User: Which surface does this antibody Fv cover on its target, a SmpA/OmlA domain-containing lipoprotein from Nitrospiraceae?

Target: MDEFEAGIGQLTQDDLIRQFGYPQRLKKLPTGSEVWDYEFLAGNSRCVGYRVYFDENRRSQRWEPQGCRSDR

Starting Fv: VH: EVQLQESGPGLVKPSQSLSLTCTVTGYSITSDYFWNWLRQLPGNKLEWMGYITDFGVIRYNPSLKRRISITRDTSKNQFFLQLNSVTTEDTATYYCARERTSSMPGLDYWGQGTSVTVSS VL: DIQMTQTTSSLSASLGDRVTISCRASQDIYEYLNWYQQKPDGTVKLLIYYASNLYSGVPSRFSGSGSGTDYSLTISNLDQDDIATYFCQQGMYVLQTFGGGTKLEIK

Backbone model:
């Protein structure tokens, strides 16, 4: 999780896939940019979710908290 | 030459666990790519079960999440499937496959497949 | 979950023919669509990735097209070696799903 958060702003879509696997969900905004939802199990088995936003060059820009949907 | 080969018992009794091994030759499972388990159920139904990445990240199909375990032994260049509490609905041909690590995925090398029957 | 539908479960054609196999997704998959060939002996090969890119070593008589929810695999100049079942697969995110397959027979 700390590794994931630290990578946002630097890692591209391909870098994220390589290091963290595929996102749990993907959608495209009206602007054409993609939004990726990631879900990870924390050390106490709680799910932590991230919604990641990308710039026009497929580089991660920022993230926001996102509730987990598929942690069951 | 990259090759994947499934191995394990072909007959499993209901309520027991199914255990399969994928042996990989010609490429290290820690060097690149995602290492997948899939199965083909009756009626040509292909189902993705889960993967373990070259970094050791594990993901499962939510429909199997409570019953499935994927692990690896990097010293033997093998990865494993365990499916618990099987029923006759788990009768299928099981495949292991390599997946490209990019935003445009594709399962480019598959094992031959191994038939597993769940029957009393 | 994204449902992948191949409405044609089997088709029969002659050597040298051109056939098109259709695949529909239940929502936009943004061209994250792959095609696979499964031979009668169960062996599986990747043909097309990202809707239209030919995988290395696959004959150029195979081609893929489509966007949004509608995708197609076209096989030109059918050869005896093309007897197989063809599957589409969405690879947009971690949960991968497959079409039901289209079995191709050659007369």
């Amino acid at each position: 999780m700390d590794e994931f958060e630290a990578g946002i702003g630097q890692l591209t879509q391909d870098d994220l896939i390589r290091q963290f696997g595929y996102p749990q969900r993907l959608k495209k905004l009206p602007t054409g940019s993609e939004v990726w939802d990631y879900e990870f199990l924390a050390g106490n088995s709680r799910c932590v979710g991230y919604r990641v936003y990308f710039d026009e060059n497929r580089r991660s820009q920022r993230w926001e908290p996102q509730g987990c949907r598929s942690d069951r | 030459e990259v090759q994947l080969q499934e191995s394990g018992p072909g007959l499993v009794k209901p309520s027991q666990s199914l255990s399969l091994t994928c042996t990989v030759t010609g490429y290290s499972i820690t060097s690149d790519y995602f290492w997948n388990w899939l199965r083909q159920l009756p009626g040509n139904k292909l189902e993705w079960m889960g993967y373990i990445t070259d970094f050791g990240v594990i993901r499962y199909n939510p429909s199997l999440k409570r019953r499935i375990s994927i692990t690896r032994d990097t010293s033997k260049n093998q990865f494993f499937l365990q499916l618990n509490s099987v029923t006759t609905e788990d009768t299928a041909t099981y495949y292991c496959a390599r997946e490209r690590t990019s935003s445009m995925p594709g399962l480019d090398y598959w094992g031959q497949g191994t038939s597993v029957t769940v029957s009393s | 979950d994204i449902q992948m539908t191949q409405t044609t479960s089997s088709l029969s054609a002659s050597l040298g023919d051109r056939v098109t196999i259709s695949c529909r997704a239940s929502q936009d998959i943004y061209e994250y669509l792959n095609w696979y060939q499964q031979k009668p002996d169960g062996t599986v090969k990747l043909l097309i990735y990202y809707a239209s890119n030919l995988y290395s070593g696959v004959p150029s008589r195979f081609s893929g097209s489509g966007s949004g929810t509608d995708y197609s695999l076209t096989i030109s100049n059918l050869d005896q070696d093309d007897i197989a079942t063809y599957f589409c697969q969405q690879g947009m995110y971690v949960l991968q799903t497959f079409g039901g397959g289209t079995k191709l027979e050659i007369k």

Reply: It covers a helix bearing Asp14, Ile17 and Arg18, a loop around Tyr22, and a strand running through Leu26 to Lys28. The heavy chain faces the helix, the light chain faces the strand, and both meet the loop. Numbering is sequential along each chain, and binder residues are marked heavy or light. All structures and outcomes here are computed, so real binding may differ.

User: What is your verdict on heavy p.Ser103Gly and p.Pro105Ser with light p.Met92Leu?

Reply: Very unfavourable; predicted binding falls sharply. In the parent sequence, heavy Ser103 hydrogen-bonds to target Asp14, heavy Pro105 lies against Tyr22, and light Met92 against Leu26. Glycine has no hydroxyl to offer Asp14, but the mutant cannot be placed reliably, so the cause stays open.

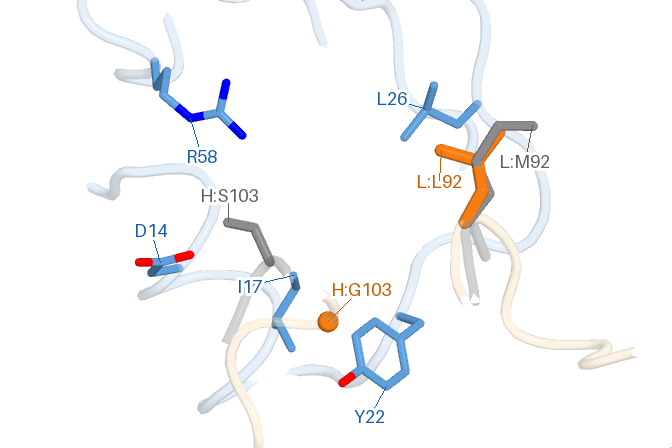
Light p.Met92Leu and heavy p.Ser103Gly on the parent's pose near target Asp14 and Leu26, with old side chains gray, new ones orange and target residues blue. In every panel, a dashed line is a polar contact in that particular model; a bond that most other predictions lack is treated as absent in the text.

User: Does a mutant with heavy p.Ser31Arg and p.Phe34Thr plus light p.Tyr30Ala lose affinity?

Reply: Yes, predicted affinity drops, and its pose is uncertain. The heavy Ser31 backbone bonds to target Arg18, heavy Phe34 covers Ile17, Gly21 and Tyr22, and light Tyr30 lies along Leu26 to Lys28. Removing both rings plausibly costs packing.

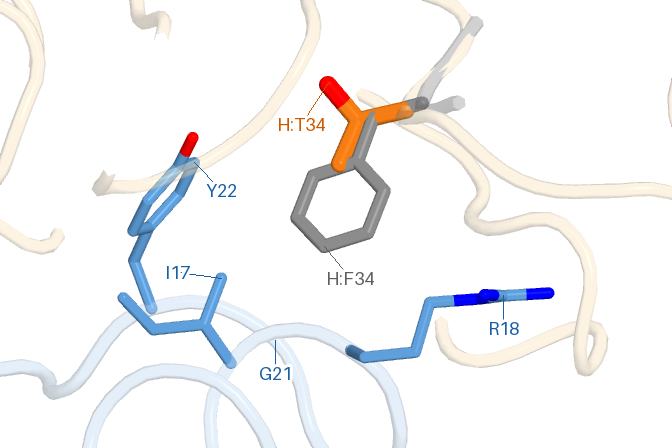
Heavy p.Phe34Thr on the parent's pose, near target Ile17, Gly21 and Tyr22.

User: Would heavy p.Asp32Ser and p.Phe34Trp with light p.Tyr32Asp hurt binding?

Reply: Yes, they are predicted to hurt badly, leaving no dependable pose. Serine cannot keep heavy Asp32's salt bridge to target Arg18, and tryptophan may crowd the target's loop. Light Tyr32 touches Leu26 and hydrogen-bonds to Glu34, which an aspartate could repel.

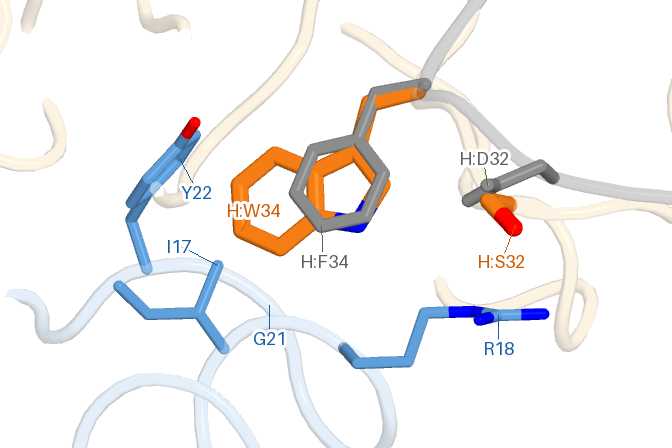
Heavy p.Phe34Trp and p.Asp32Ser on the parent's pose, near target Arg18 and Tyr22.

User: How do you rate light p.Met92Ala alone?

Reply: Very unfavourable; modelled binding plunges and the placement becomes doubtful. This lone substitution suggests that methionine's long, nonpolar reach to target Leu26 matters.

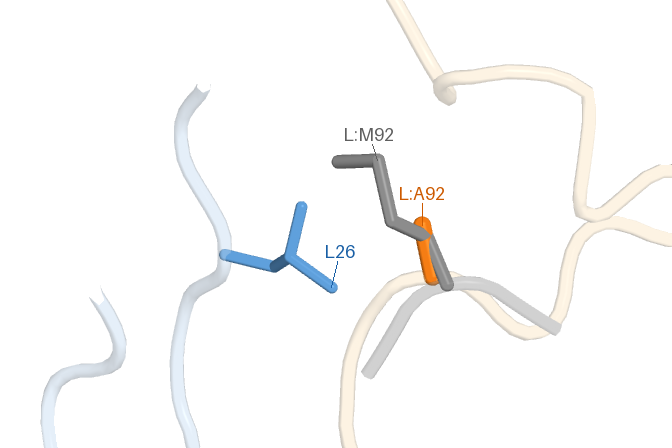
Light p.Met92Ala beside target Leu26.

User: Is affinity lost with heavy p.Arg100Lys and p.Pro105Arg plus light p.Tyr30Asp?

Reply: Yes, a large loss is predicted. Both heavy positions meet target Tyr22, Arg100 through its backbone, while aspartate removes the light-chain ring from Leu26 to Lys28. Without a trustworthy pose, their effects cannot be separated.

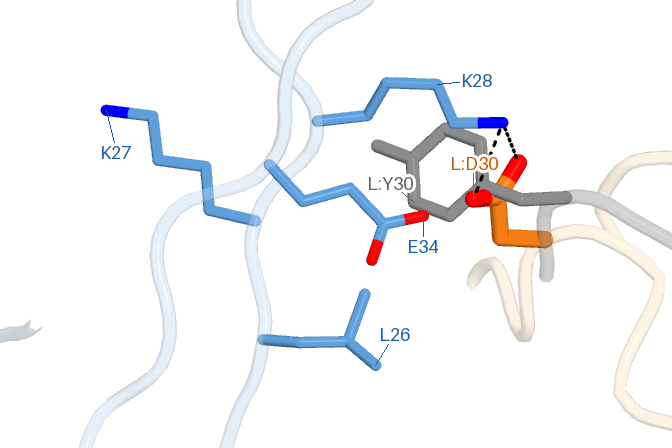
Light p.Tyr30Asp near target Leu26, Lys28 and Glu34.

User: Would heavy p.Phe55Leu with light p.Tyr30Asp weaken the hold?

Reply: Yes, severely, according to the prediction, and the pose is unresolved. Heavy Phe55 rests on target Arg18 and Gln19. Light Asp30 recurs from the previous mutant, making it a suspect, though an unproven one.

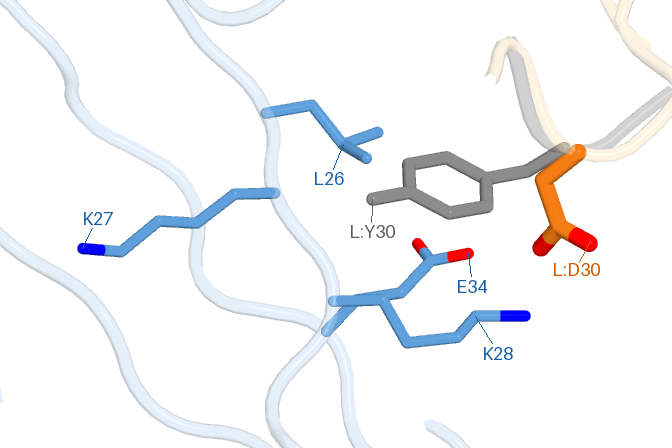
Light p.Tyr30Asp on the parent's pose, near target Leu26, Lys28 and Glu34.

User: What is the verdict on heavy p.Tyr51Asp with light p.Met92Leu?

Reply: Strongly unfavourable; expected binding collapses, with no clear placement. Heavy Tyr51 both presses against target Tyr22 and hydrogen-bonds to its backbone, probably beyond aspartate's reach. Branched leucine may also fit Leu26 differently from light Met92.

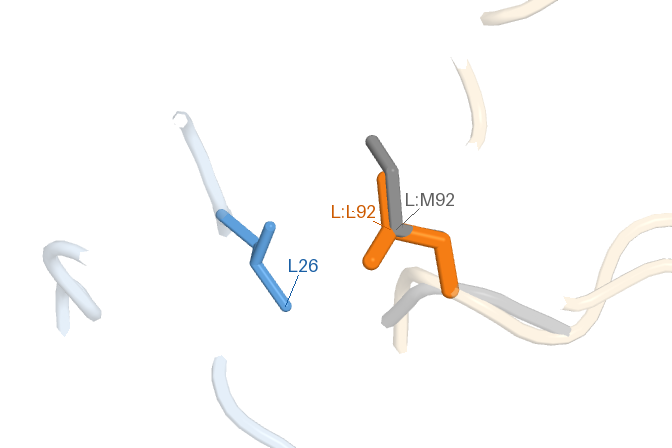
Light p.Met92Leu on the parent's pose, beside target Leu26.

User: Does affinity suffer with heavy p.Asp32Glu and p.Ser102Asp plus light p.Tyr30Phe?

Reply: Yes, predicted affinity falls steeply and no reliable pose emerges. Glutamate keeps the charge facing target Arg18, and phenylalanine keeps the ring by Leu26. Heavy Ser102 only grazes Asp14, Ile17 and Tyr22, but an acid there might repel Asp14.

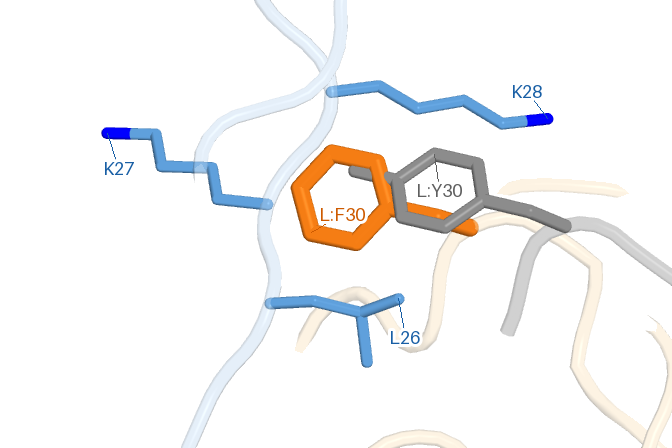
Light p.Tyr30Phe beside target Leu26, Lys27 and Lys28.

User: Would heavy p.Phe55Leu and p.Pro105Met hurt?

Reply: Yes, they are expected to hurt greatly. The original residues touch target Arg18 and Gln19, and Tyr22, respectively. Both replacements stay nonpolar and the pose is uncertain, so contacts do not explain this.

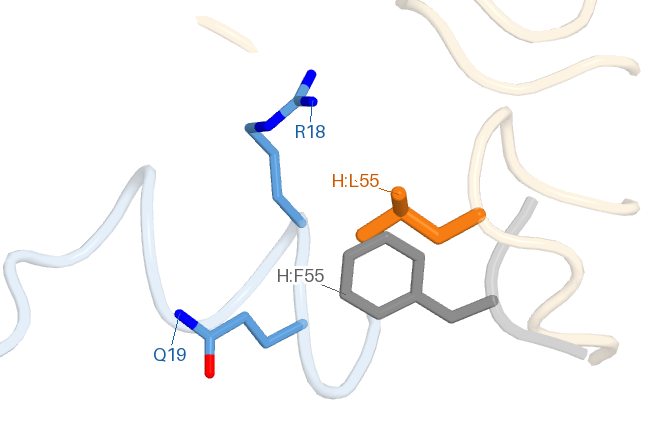
Heavy p.Phe55Leu beside target Arg18 and Gln19.

User: How would you judge heavy p.Arg100Pro with light p.Tyr32Ser and p.Tyr93Arg?

Reply: Very unfavourable; computed binding drops far, without a credible pose. Proline could distort the heavy-chain backbone that bonds to target Tyr22, serine probably cannot reach Glu34, and arginine puts positive charge where light Tyr93 touches Arg25.

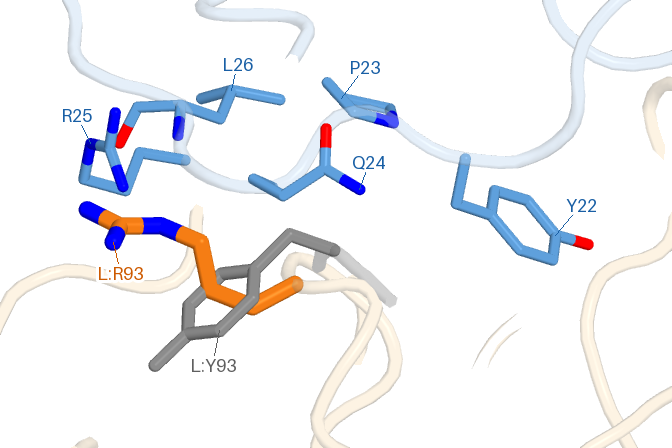
Light p.Tyr93Arg on the parent's pose, near target Gln24, Arg25 and Leu26.

User: Does the heavy p.Ser31Trp, p.Tyr51Ile and p.Ser103Asn mutant lose affinity?

Reply: Yes, a great deal in the prediction, and its placement is unsure. These positions hydrogen-bond to target Arg18, Tyr22 and Asp14, respectively. Isoleucine cannot replace tyrosine's hydroxyl, which may contribute.

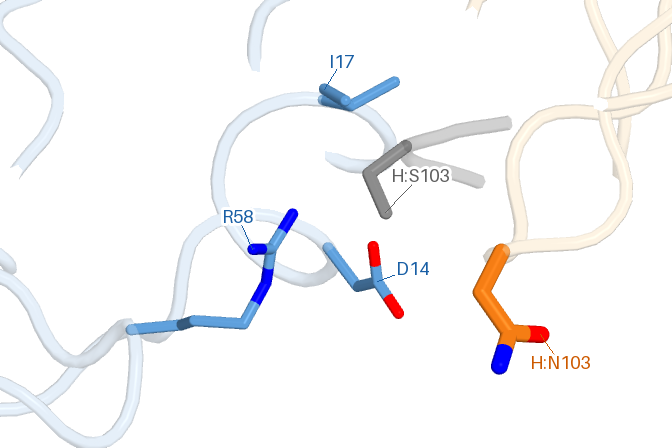
Heavy p.Ser103Asn on the parent's pose, near target Asp14, Ile17 and Arg58.

User: Would heavy p.Phe55Leu alone hurt?

Reply: No, it is predicted to help, and this mutant becomes the parent sequence. Leucine stays against target Arg18 but loses the packing on Gln19, so contacts do not explain the gain. The earlier losses involving it probably reflect its partners or the combinations.

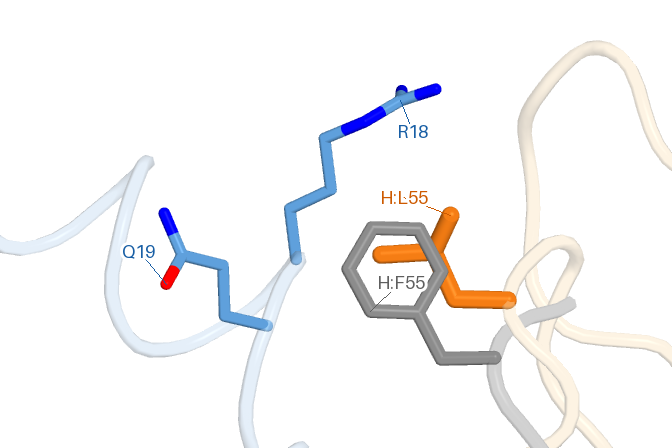
Heavy p.Phe55Leu beside target Arg18 and Gln19.

User: What about heavy p.Tyr51Trp with light p.Met92Arg?

Reply: Very unfavourable; predicted binding falls sharply, with no settled pose. In the new parent sequence, light Met92 nestles among target Ile17, Tyr22, Leu26 and Trp36, a hydrophobic patch likely to resist a charge. Tryptophan also removes heavy Tyr51's hydroxyl from the Tyr22 backbone.

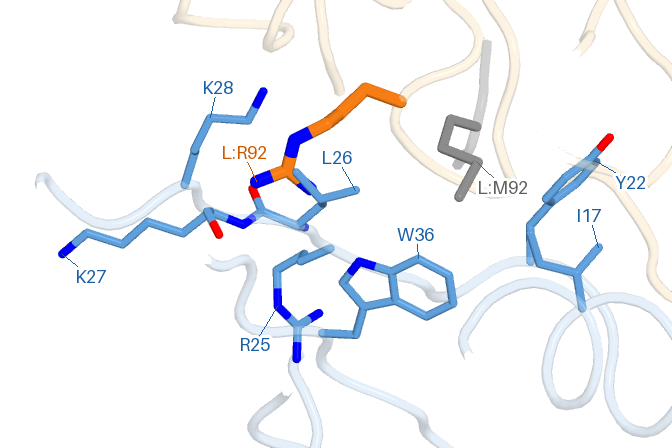
Light p.Met92Arg on the parent's pose, near target Ile17, Tyr22, Leu26 and Trp36.

User: Is affinity lost with heavy p.Pro105Arg and light p.Tyr93Glu?

Reply: No, predicted affinity rises, and both carry forward. Heavy Arg105 lies against target Tyr22 as proline did, and the heavy Ser102 backbone gains a hydrogen bond to that residue. Light Glu93 touches Gln24 and Arg25 instead of Arg25 and Leu26; its charge may suit this basic strand, though no salt bridge appears. The gain comes despite heavy Glu99 losing its packing on Tyr22, and light Met92 on Tyr22 and Trp36.

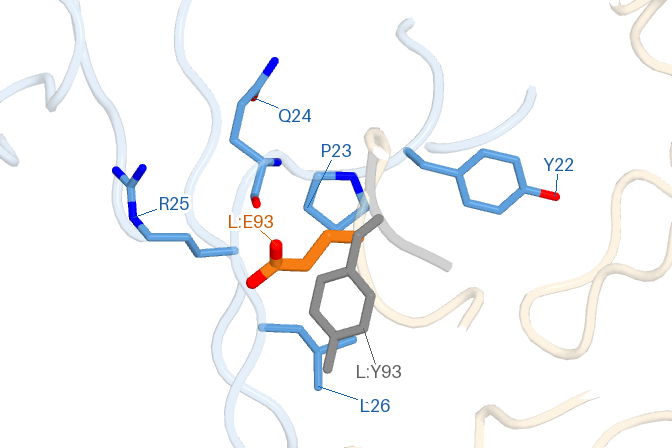
Light p.Tyr93Glu near target Gln24, Arg25 and Leu26.

User: Would heavy p.Asp54Ser and p.Leu55Phe with light p.Val94Ala hurt?

Reply: Yes, a large loss is expected. Heavy position 54 has no stable contact before or after, while Phe55 rests on target Arg18, which leucine now only brushes. Light Ala94 keeps Tyr22 and the backbone bond to Pro23, but loses packing on Pro23 and Gln24. Heavy Ser103 gains a backbone bond to Asp14. Undoing the helpful leucine may contribute, but these contacts explain little.

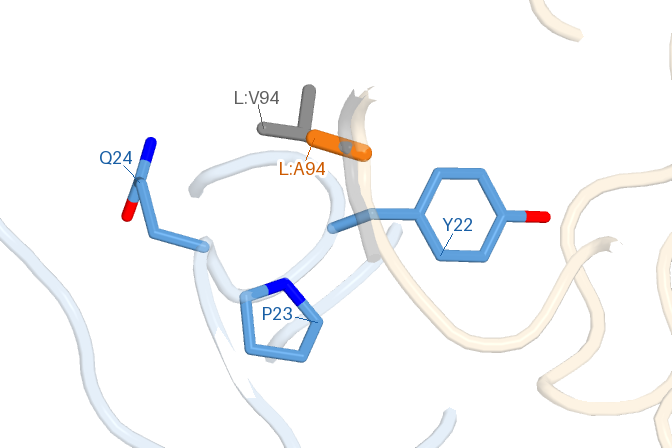
Light p.Val94Ala beside target Tyr22, Pro23 and Gln24.

User: What is your verdict on heavy p.Tyr33His and p.Thr101Pro with light p.Val94Asn?

Reply: Favourable; modelled binding goes up, and all three join the parent sequence. Heavy Pro101 settles against target Arg18, whereas threonine only skimmed Ile17 and Tyr22, and it may stiffen the binder's loop. Heavy position 33 makes no lasting contact either way. Light Asn94 keeps and loses the same contacts as alanine, so valine's extra packing seems dispensable. No one substitution can take the credit.

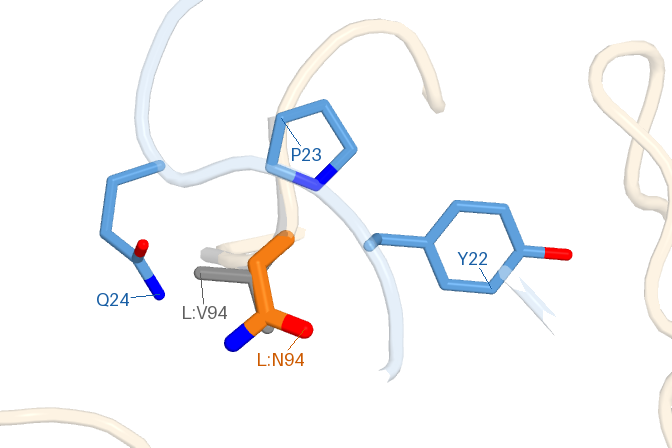
Light p.Val94Asn beside target Tyr22, Pro23 and Gln24.

User: Does heavy p.Thr53Ser with light p.Gly91Phe cost affinity?

Reply: Yes, predicted affinity declines. Heavy position 53 stays out of steady contact, while light Phe91 newly reaches target Leu26. Light Tyr50 gains a bond to Lys28, light Met92 one to the Leu26 backbone, and heavy Ser103 touches Trp36. However, light Tyr30 loses Leu26 and its bond to the Lys28 backbone, and light Tyr32 loses packing on Glu34. The added ring may displace more useful contacts.

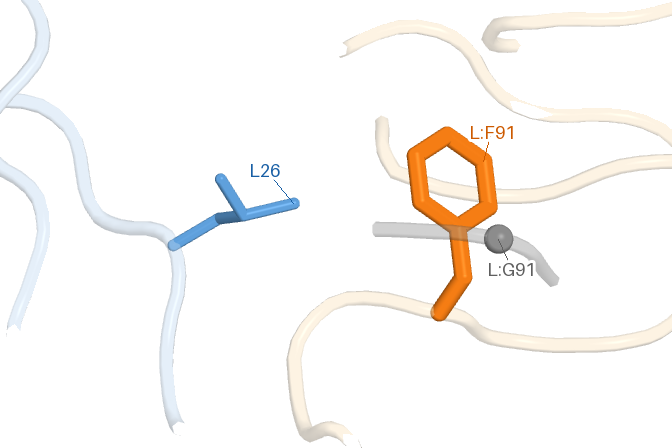
Light p.Gly91Phe beside target Leu26.

User: Would heavy p.Val57Ile with light p.Tyr30Asp hurt?

Reply: Yes, the pair is predicted to hurt. Heavy Ile57 rests on target Phe20, which valine only grazed, and new hydrogen bonds join heavy Glu99 to Tyr22 and light Glu93 to the Leu26 backbone. Light Asp30 forms a salt bridge with Lys28, but gives up Leu26, Lys27 and the bond to the Lys28 backbone, and sits near negative Glu34. Those costs probably outweigh the gains.

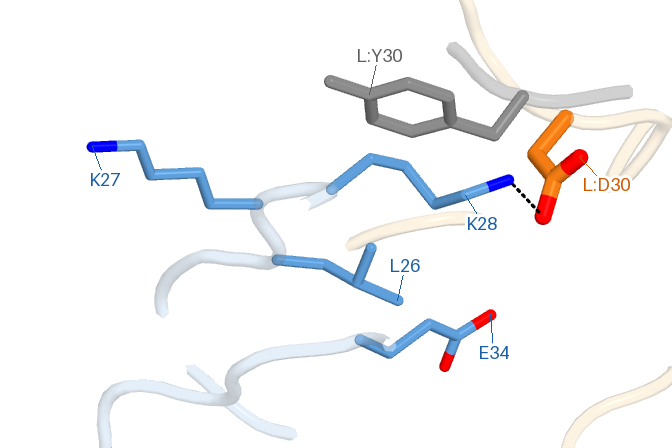
Light p.Tyr30Asp near target Leu26, Lys27, Lys28 and Glu34.

User: Which design is best overall?

Reply: The one carrying heavy p.Tyr33His, p.Phe55Leu, p.Thr101Pro and p.Pro105Arg with light p.Tyr93Glu and p.Val94Asn. It is predicted to bind far better than the start, with a confidently modelled interface.

Its sequence: VH: EVQLQESGPGLVKPSQSLSLTCTVTGYSITSDHFWNWLRQLPGNKLEWMGYITDLGVIRYNPSLKRRISITRDTSKNQFFLQLNSVTTEDTATYYCARERPSSMRGLDYWGQGTSVTVSS VL: DIQMTQTTSSLSASLGDRVTISCRASQDIYEYLNWYQQKPDGTVKLLIYYASNLYSGVPSRFSGSGSGTDYSLTISNLDQDDIATYFCQQGMENLQTFGGGTKLEIK

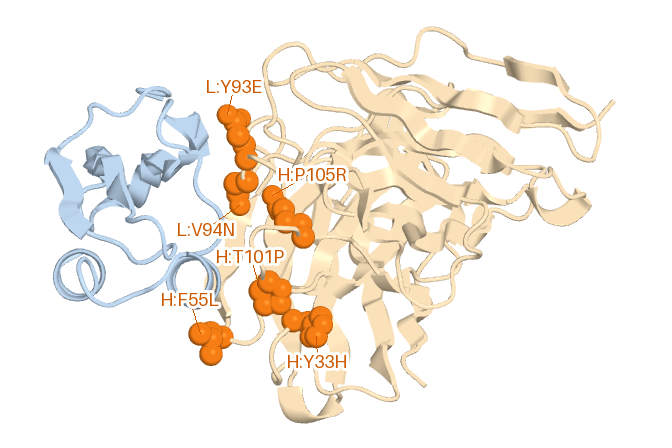
The whole final complex, target pale blue and binder pale orange, with side chains that differ from the start as orange spheres.

User: What does this target want from a binder?

Reply: The predictions favour surrounding target Tyr22 with heavy Phe34, Tyr51 and Arg105 and light Asn94, supported by backbone hydrogen bonds from heavy positions 100 and 102. On the helix, Arg18 takes an acid, heavy Asp54, and packing from heavy Phe34 and Pro101, while heavy Arg59 bonds to the Phe20 backbone. Leucine is preferred to phenylalanine at heavy 55.

Along the strand, they favour a long nonpolar side chain at light 92 against Leu26, and tyrosines at light 30 and 32 that combine packing with hydrogen bonds to Lys28 and Glu34. Glutamate fits at light 93, beside Arg25.

They argue against shrinking light Met92 to alanine. With less certainty, since these substitutions come in groups, they also disfavour replacing heavy Phe34 or Tyr51, adding bulk at light 91, and placing acids at light 30 or 32 near target Glu34.